# Designing a nanobody against toxin ParE1/3/4

The target is toxin ParE1/3/4 from Variovorax.

Target sequence: MSVKGAKRFLVRPRAGAQITAAIQYYAVTMQAPSAARGFVDELQSAYELIKRNPDAGSPRLEAELGMPGLRSWRLPKYPYLIVYFRHPDFVDVVDVPHTRTNYLAALINDLGLP

Starting nanobody, numbered sequentially along the chain: QLQLVESGGGLVQAGGSLRLSCTASGRPSNMGWFRQGPGKEREFVALINWNGDSTYYADSVKGRFTISRDNAKNTLYLQMNSLKSEDTAVYYCAARNPHQSPPRLFGYWGKGTRVTVSS

Modelled complex:
Amino acid sequence: MSVKGAKRFLVRPRAGAQITAAIQYYAVTMQAPSAARGFVDELQSAYELIKRNPDAGSPRLEAELGMPGLRSWRLPKYPYLIVYFRHPDFVDVVDVPHTRTNYLAALINDLGLP
Amino acid sequence: QLQLVESGGGLVQAGGSLRLSCTASGRPSNMGWFRQGPGKEREFVALINWNGDSTYYADSVKGRFTISRDNAKNTLYLQMNSLKSEDTAVYYCAARNPHQSPPRLFGYWGKGTRVTVSS
């Protein structure tokens, strides 16, 4: 029996801070406001796709880390990954890392502490 | 209920090597090493999946440390080469508890083994 269309979407503070940092990087550091708008648009499109079908994200991290419900969604035009847990009642966005960092080590460190 | 016992810690000079072992009382799934240095938070060192096909390392230890496991002996290893003073810590073995709710990755912990790296 599959769960379809999660009722809520929770963005954890770490993930929220990463999103804000990415926007600020494109808009301010790179002086590229159109890239910043494009990032936000792709992020919102990804949120809508995940909201409609939380199981559509890649299960690769679930298999690698042994964490039931862990999924990921790569943005098509930006080097960022949405890492989320699919819970029965909501989607839990835990991380939005740049794909060229050692994001698995950082995630394992965050999720592995007591 | 899974019990984990670390061994192999000790005093070593910078540049030296140590091998840590962790013996489990049963057959664990994913296992890893964490460490806690003086006055610091506990931090991730390395992870190995249940059958040994996948390994992950913190940036600070990549290329110097190797995690491995012998499932016939229910034993996890950490080979530590080219040791530095910043590697001084208590090293903890951890194992996944399949009954534990997300997002927590590990539910079983050893009591640790001390590694001291002198210059």

All structures and outcomes here are computed predictions, plausible but untested by experiment.

## P102I

Binder P102 rests against target F85. How does isoleucine compare, taking the starting nanobody as the reference?

Prediction: Predicted affinity increases, and P102I enters the reference. I102 has no lasting target contact, while binder P103 and F106 lose their packing against target F85 and G112. The contacts do not explain the gain; removing a rigid proline may let the loop settle differently.

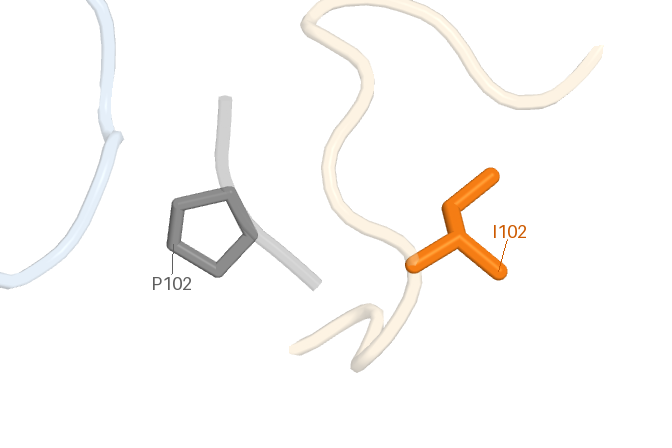
P102I, with the old binder overlaid on the new pose: old side chain gray, new orange, and no target residue (otherwise blue) near enough to draw. Only one of the repeated predictions is pictured each time, with dashes for its possible hydrogen bonds; the discussion ignores those that don't recur across predictions.

## S54Y+P98L

Binder S54 grazes target E64, and P98 has no stable partner. What do larger side chains bring?

Prediction: Predicted affinity decreases, so the reference stays. Y54 lies against target E64, while L98 finds no partner. The contacts leave the loss unexplained, and either change could be responsible.

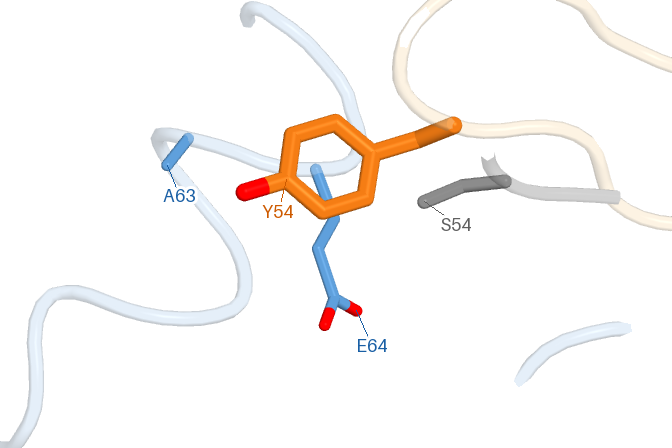
S54Y beside target A63 and E64.

## L105W

Binder L105 nestles among target L65, M67, I108, L111 and G112, sharing a backbone hydrogen bond with L111. How does tryptophan fare here?

Prediction: Predicted affinity decreases sharply, and leucine stays. The nanobody cannot be placed reliably, which suggests that the indole ring is too bulky for this hydrophobic pocket.

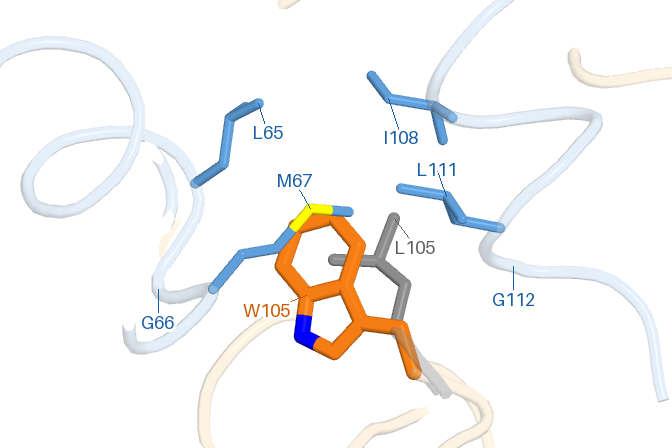
L105W among target L65, M67, I108 and L111.

## N30H

Binder N30 hydrogen-bonds to the backbone of target E64. What happens with histidine?

Prediction: Predicted affinity is essentially unchanged, and the reference keeps N30. H30 preserves the bond and touches target L65, while target G112 trades contact with binder L105 for F106. Either polar side chain seems adequate.

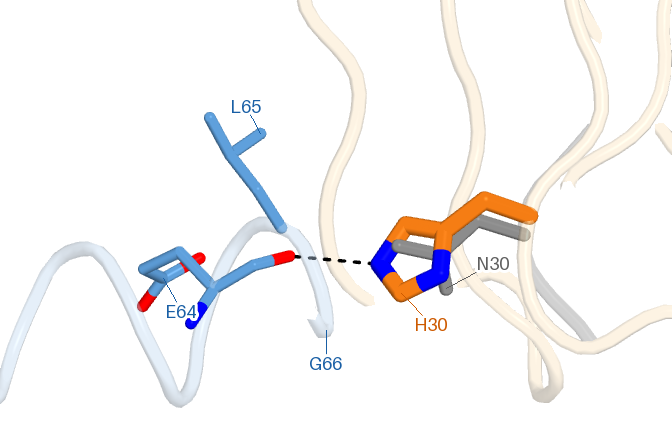
N30H beside target E64, L65 and G66.

## R96W+P103S+L105G

Binder R96 hydrogen-bonds to the backbone of target G66, P103 brushes target M67, and L105 fills the pocket. What follows from replacing all three?

Prediction: The design is set aside because predicted affinity decreases. W96 leans on target M67 without the G66 bond, S103 grazes target R12, and G105 only skims target L111 and G112. Binder N30 also loses its bond. An emptied pocket and lost hydrogen bonds are plausible causes, though their effects cannot be separated.

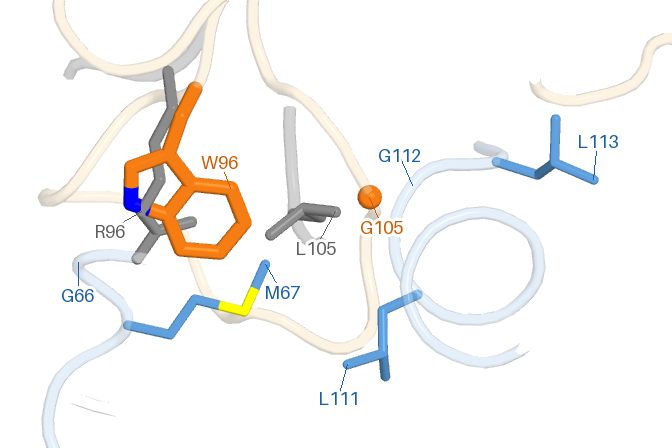
L105G and R96W near target G66, M67 and L111, with the old binder overlaid on the new pose.

## N30T+R104Y+L105I

Binder N30 bonds to the backbone of target E64, R104 lies against target P114, and L105 occupies the pocket. How do these replacements compare?

Prediction: Predicted affinity holds about level, leaving the reference in place. T30 bonds to the backbone of target L65, Y104 contacts target L113 and P114, and I105 keeps all of leucine's partners. The pocket apparently accepts another aliphatic side chain of the same size.

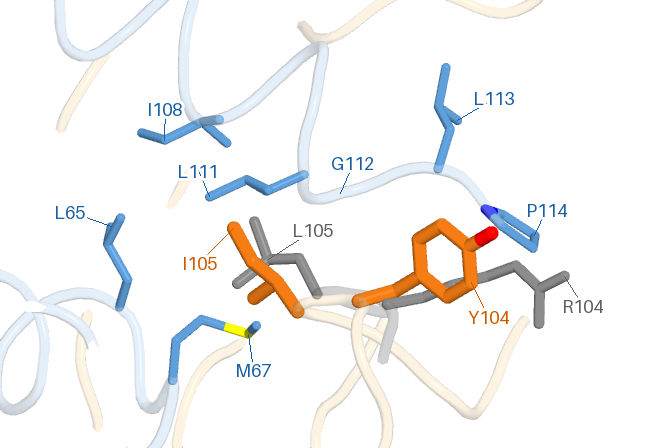
L105I and R104Y with target L65, M67, I108, L111, L113 and P114.

## Y56F+R96K+F106L

Binder Y56 hydrogen-bonds to target E64 and touches L104 and I108. Binder R96 bonds to target G66, and F106 grazes target G112. What do chemically similar replacements do?

Prediction: Predicted affinity decreases, and none is kept. F56, lacking the hydroxyl, loses the E64 bond and sits against target N102, L104, A105 and I108. K96 leaves target G66 for P114, and L106 has no stable contact. Lost hydrogen bonds, including that of binder N30, may contribute.

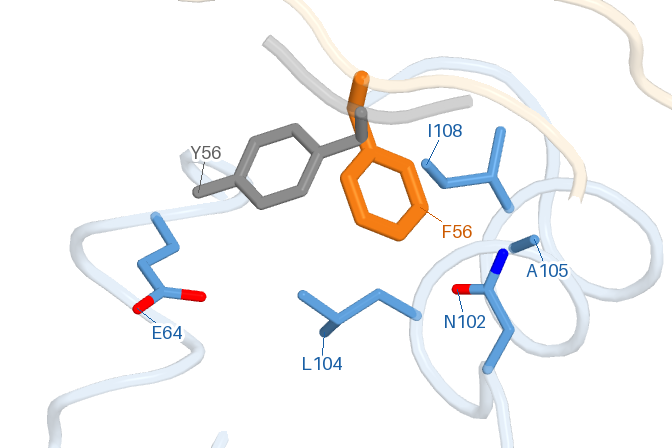
Y56F among target E64, N102, L104, A105 and I108.

## R96Q+R104L

These binder arginines meet the target at the G66 backbone and P114, respectively. What is the effect of uncharged replacements?

Prediction: There is a decrease in predicted affinity, so both arginines stay. Q96 bonds to the backbone of target L65 instead, and L104 gives up target P114 for slight contact with M67 and L111. The shorter side chains may lack the reach for the original partners.

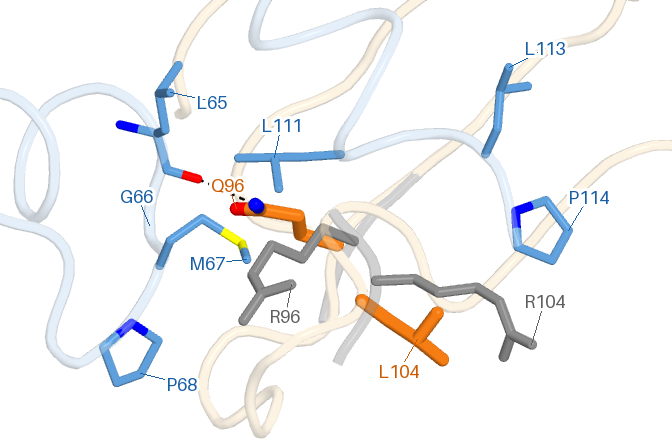
R96Q and R104L near target L65, G66, M67, L111 and P114.

## N30H+S101T+I102S

Binder N30 bonds to the backbone of target E64, while S101 and I102 have no lasting target contact. How does histidine fare alongside two loop changes?

Prediction: Predicted affinity increases, and all three changes join the reference. H30 keeps the bond and adds target L65, while T101 and S102 remain unengaged. Binder R104 gains a bond to the backbone of target L113, and target G112 exchanges binder L105 for F106 and W109. Since N30H alone is neutral, the loop changes probably matter, perhaps by repositioning their neighbours.

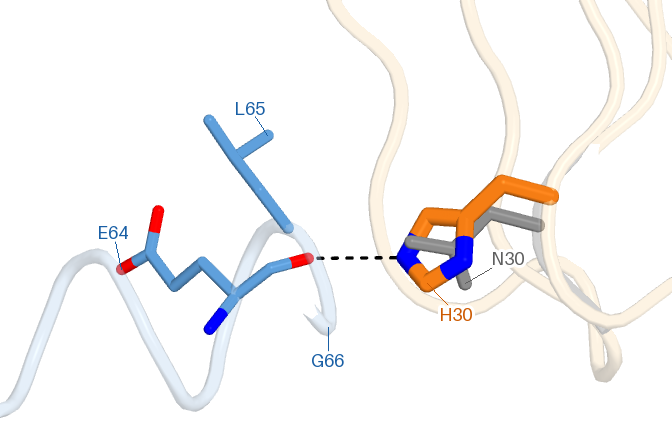
N30H with target E64, L65 and G66.

## R104I+F106N

Binder R104 now bonds to target L113 and touches P114, while binder F106 covers target G112. What if the first becomes hydrophobic and the second polar?

Prediction: A large decrease in predicted affinity leaves the reference as it is. No dependable pose emerges. Losing arginine's bond, the aromatic ring or both may loosen the hold on the target's C-terminal end.

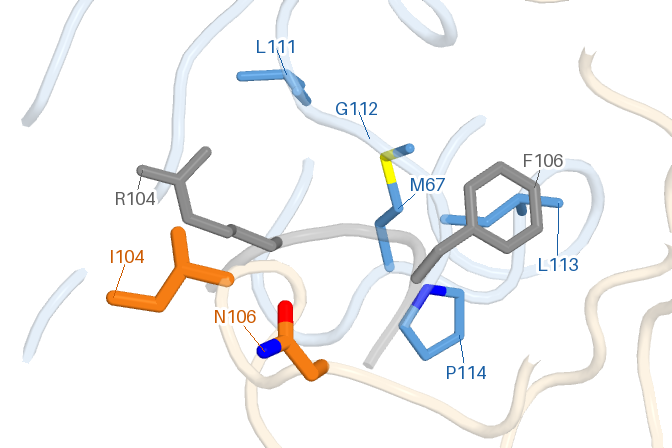
R104I and F106N near target G112, L113 and P114.

## L47I+Y56F

Binder L47 and Y56 both touch target I108, and Y56 also contacts target L104 and bonds to E64. How do these small changes play out?

Prediction: Predicted affinity decreases, and neither is adopted. I47 retains target I108, but F56 shifts to target N102, L104 and A105. Binder S54 picks up a bond to E64, apparently without compensating. The missing hydroxyl is again a suspect, although Y56F is not isolated.

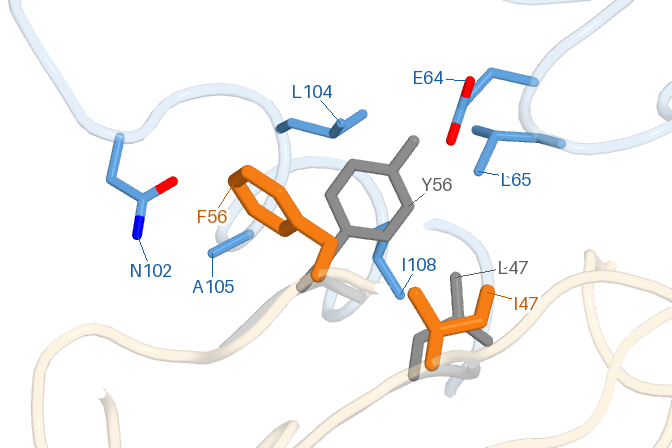
Y56F and L47I with target E64, N102, L104, A105 and I108.

## R96N

Binder R96 donates a hydrogen bond to the backbone of target G66. How does asparagine, another donor, compare?

Prediction: Predicted affinity decreases steeply, so arginine remains. N96 makes no lasting target contact, probably because it is too short. This single change ties the loss directly to position 96.

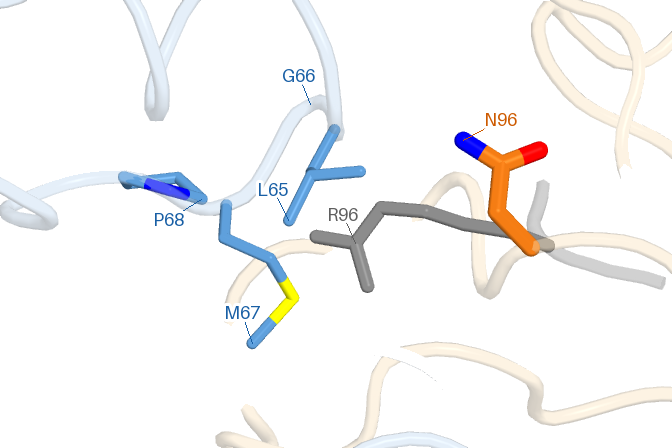
R96N near target L65, G66, M67 and P68.

## S54D+H99K

Neither binder S54 nor H99 consistently touches the target. What does placing charges here do?

Prediction: Predicted affinity increases, and both changes pass into the reference. D54 and K99 also lack stable partners, so direct contacts offer no explanation. Longer-range electrostatics or loop shape might be involved.

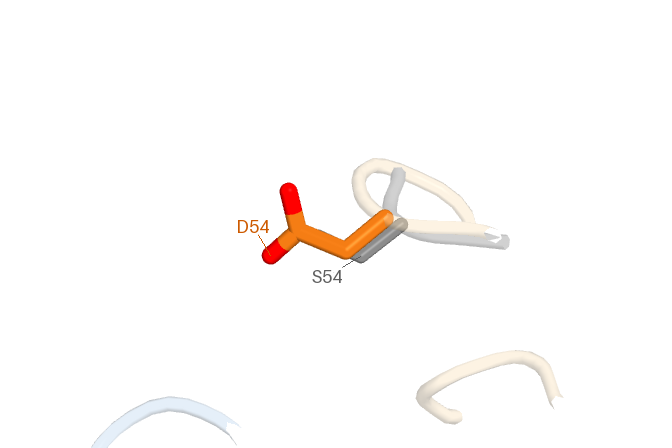
S54D, with no target residue near enough to draw.

## D54S+T55I

Binder D54 and T55 have no regular target partners. What comes of restoring serine and placing isoleucine beside it?

Prediction: Predicted affinity hardly moves, and the reference stands. S54 hydrogen-bonds to target E64, while I55 stays unengaged. An exposed bond may gain little over bonding to water, and aspartate appears dispensable here.

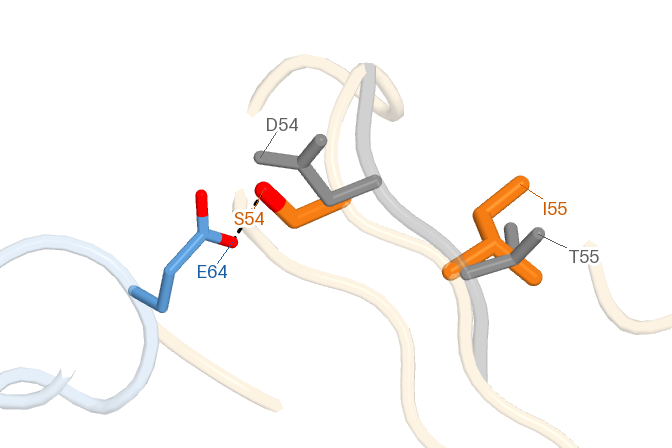
D54S and T55I near target E64.

## Y56A+F106K

Binder Y56 bonds to target E64 and touches L104 and I108, while binder F106 lies over target G112. What happens without these rings?

Prediction: Predicted affinity decreases greatly, and both rings are retained. The nanobody's position becomes uncertain. Alanine probably leaves a gap, and charged lysine may be a poor substitute for a flat nonpolar surface, but neither change is isolated.

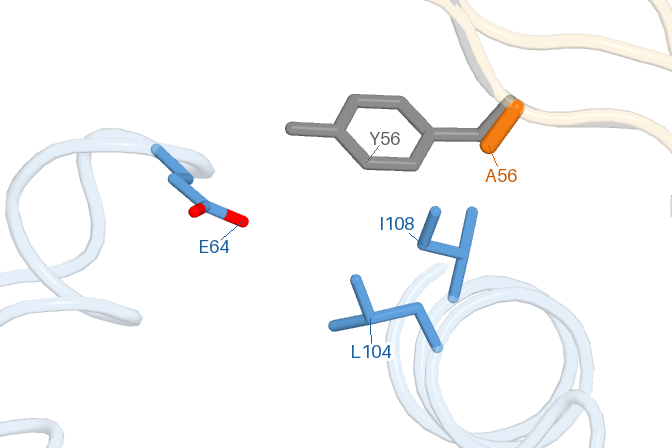
Y56A with target E64, L104 and I108, the variant overlaid on the earlier design's pose.

## H30N+D54R+Q100S

Binder H30 bonds to the backbone of target E64 and touches L65, while binder D54 and Q100 lack stable partners. How does this combination, including a charge reversal, fare?

Prediction: The design is dropped, as predicted affinity decreases by a wide margin. N30 bonds to the backbones of target E64 and L65, R54 forms a salt bridge with E64, and S100 brushes target P68. Binder R96 loses its packing against target M67, which may contribute, but the contacts do not account for so large a loss.

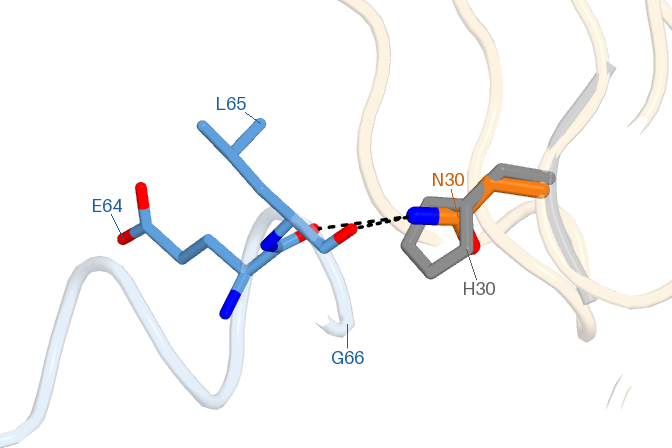
H30N beside target E64, L65 and G66.

## What this target wants from a binder

The best design is N30H+S54D+H99K+S101T+P102S, with a large increase in predicted affinity over the start and a confidently modelled interface.

Final sequence: QLQLVESGGGLVQAGGSLRLSCTASGRPSHMGWFRQGPGKEREFVALINWNGDDTYYADSVKGRFTISRDNAKNTLYLQMNSLKSEDTAVYYCAARNPKQTSPRLFGYWGKGTRVTVSS

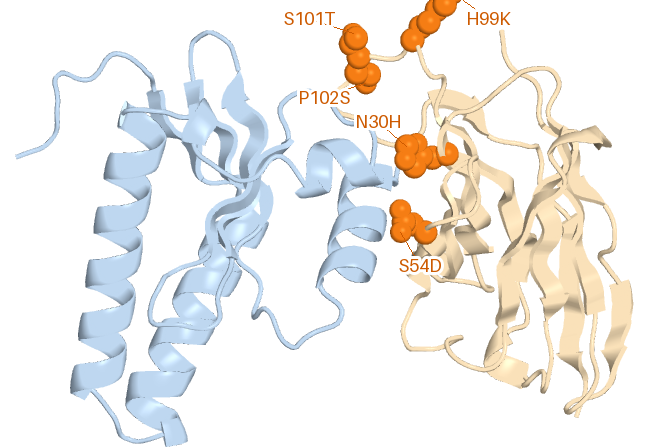
The whole final complex, with the target pale blue, the binder pale orange and side chains that differ from the start as orange spheres.

The predictions favor leucine or isoleucine at binder position 105, filling the pocket lined by target L65, M67, I108 and L111. They favor arginine at 96 to reach the target's G66 backbone, and a hydrogen-bonding side chain at 30. Combined changes suggest keeping tyrosine at 56 for target E64, L104 and I108, phenylalanine at 106 over target G112, and arginine or tyrosine at 104 against target P114.

Binder F34, R42, F44, Y57, D59 and W109 contact the target's stretch from N102 to P114, but are never varied. Binder L47 adds contact with target I108.

The predictions argue against tryptophan or glycine at 105, shorter side chains at 96, and stripping the rings from 56 and 106. An added hydrogen bond or salt bridge does not ensure higher predicted affinity. They favor preserving the central contacts while varying nearby loop positions, since every gain includes a new residue with no lasting target contact.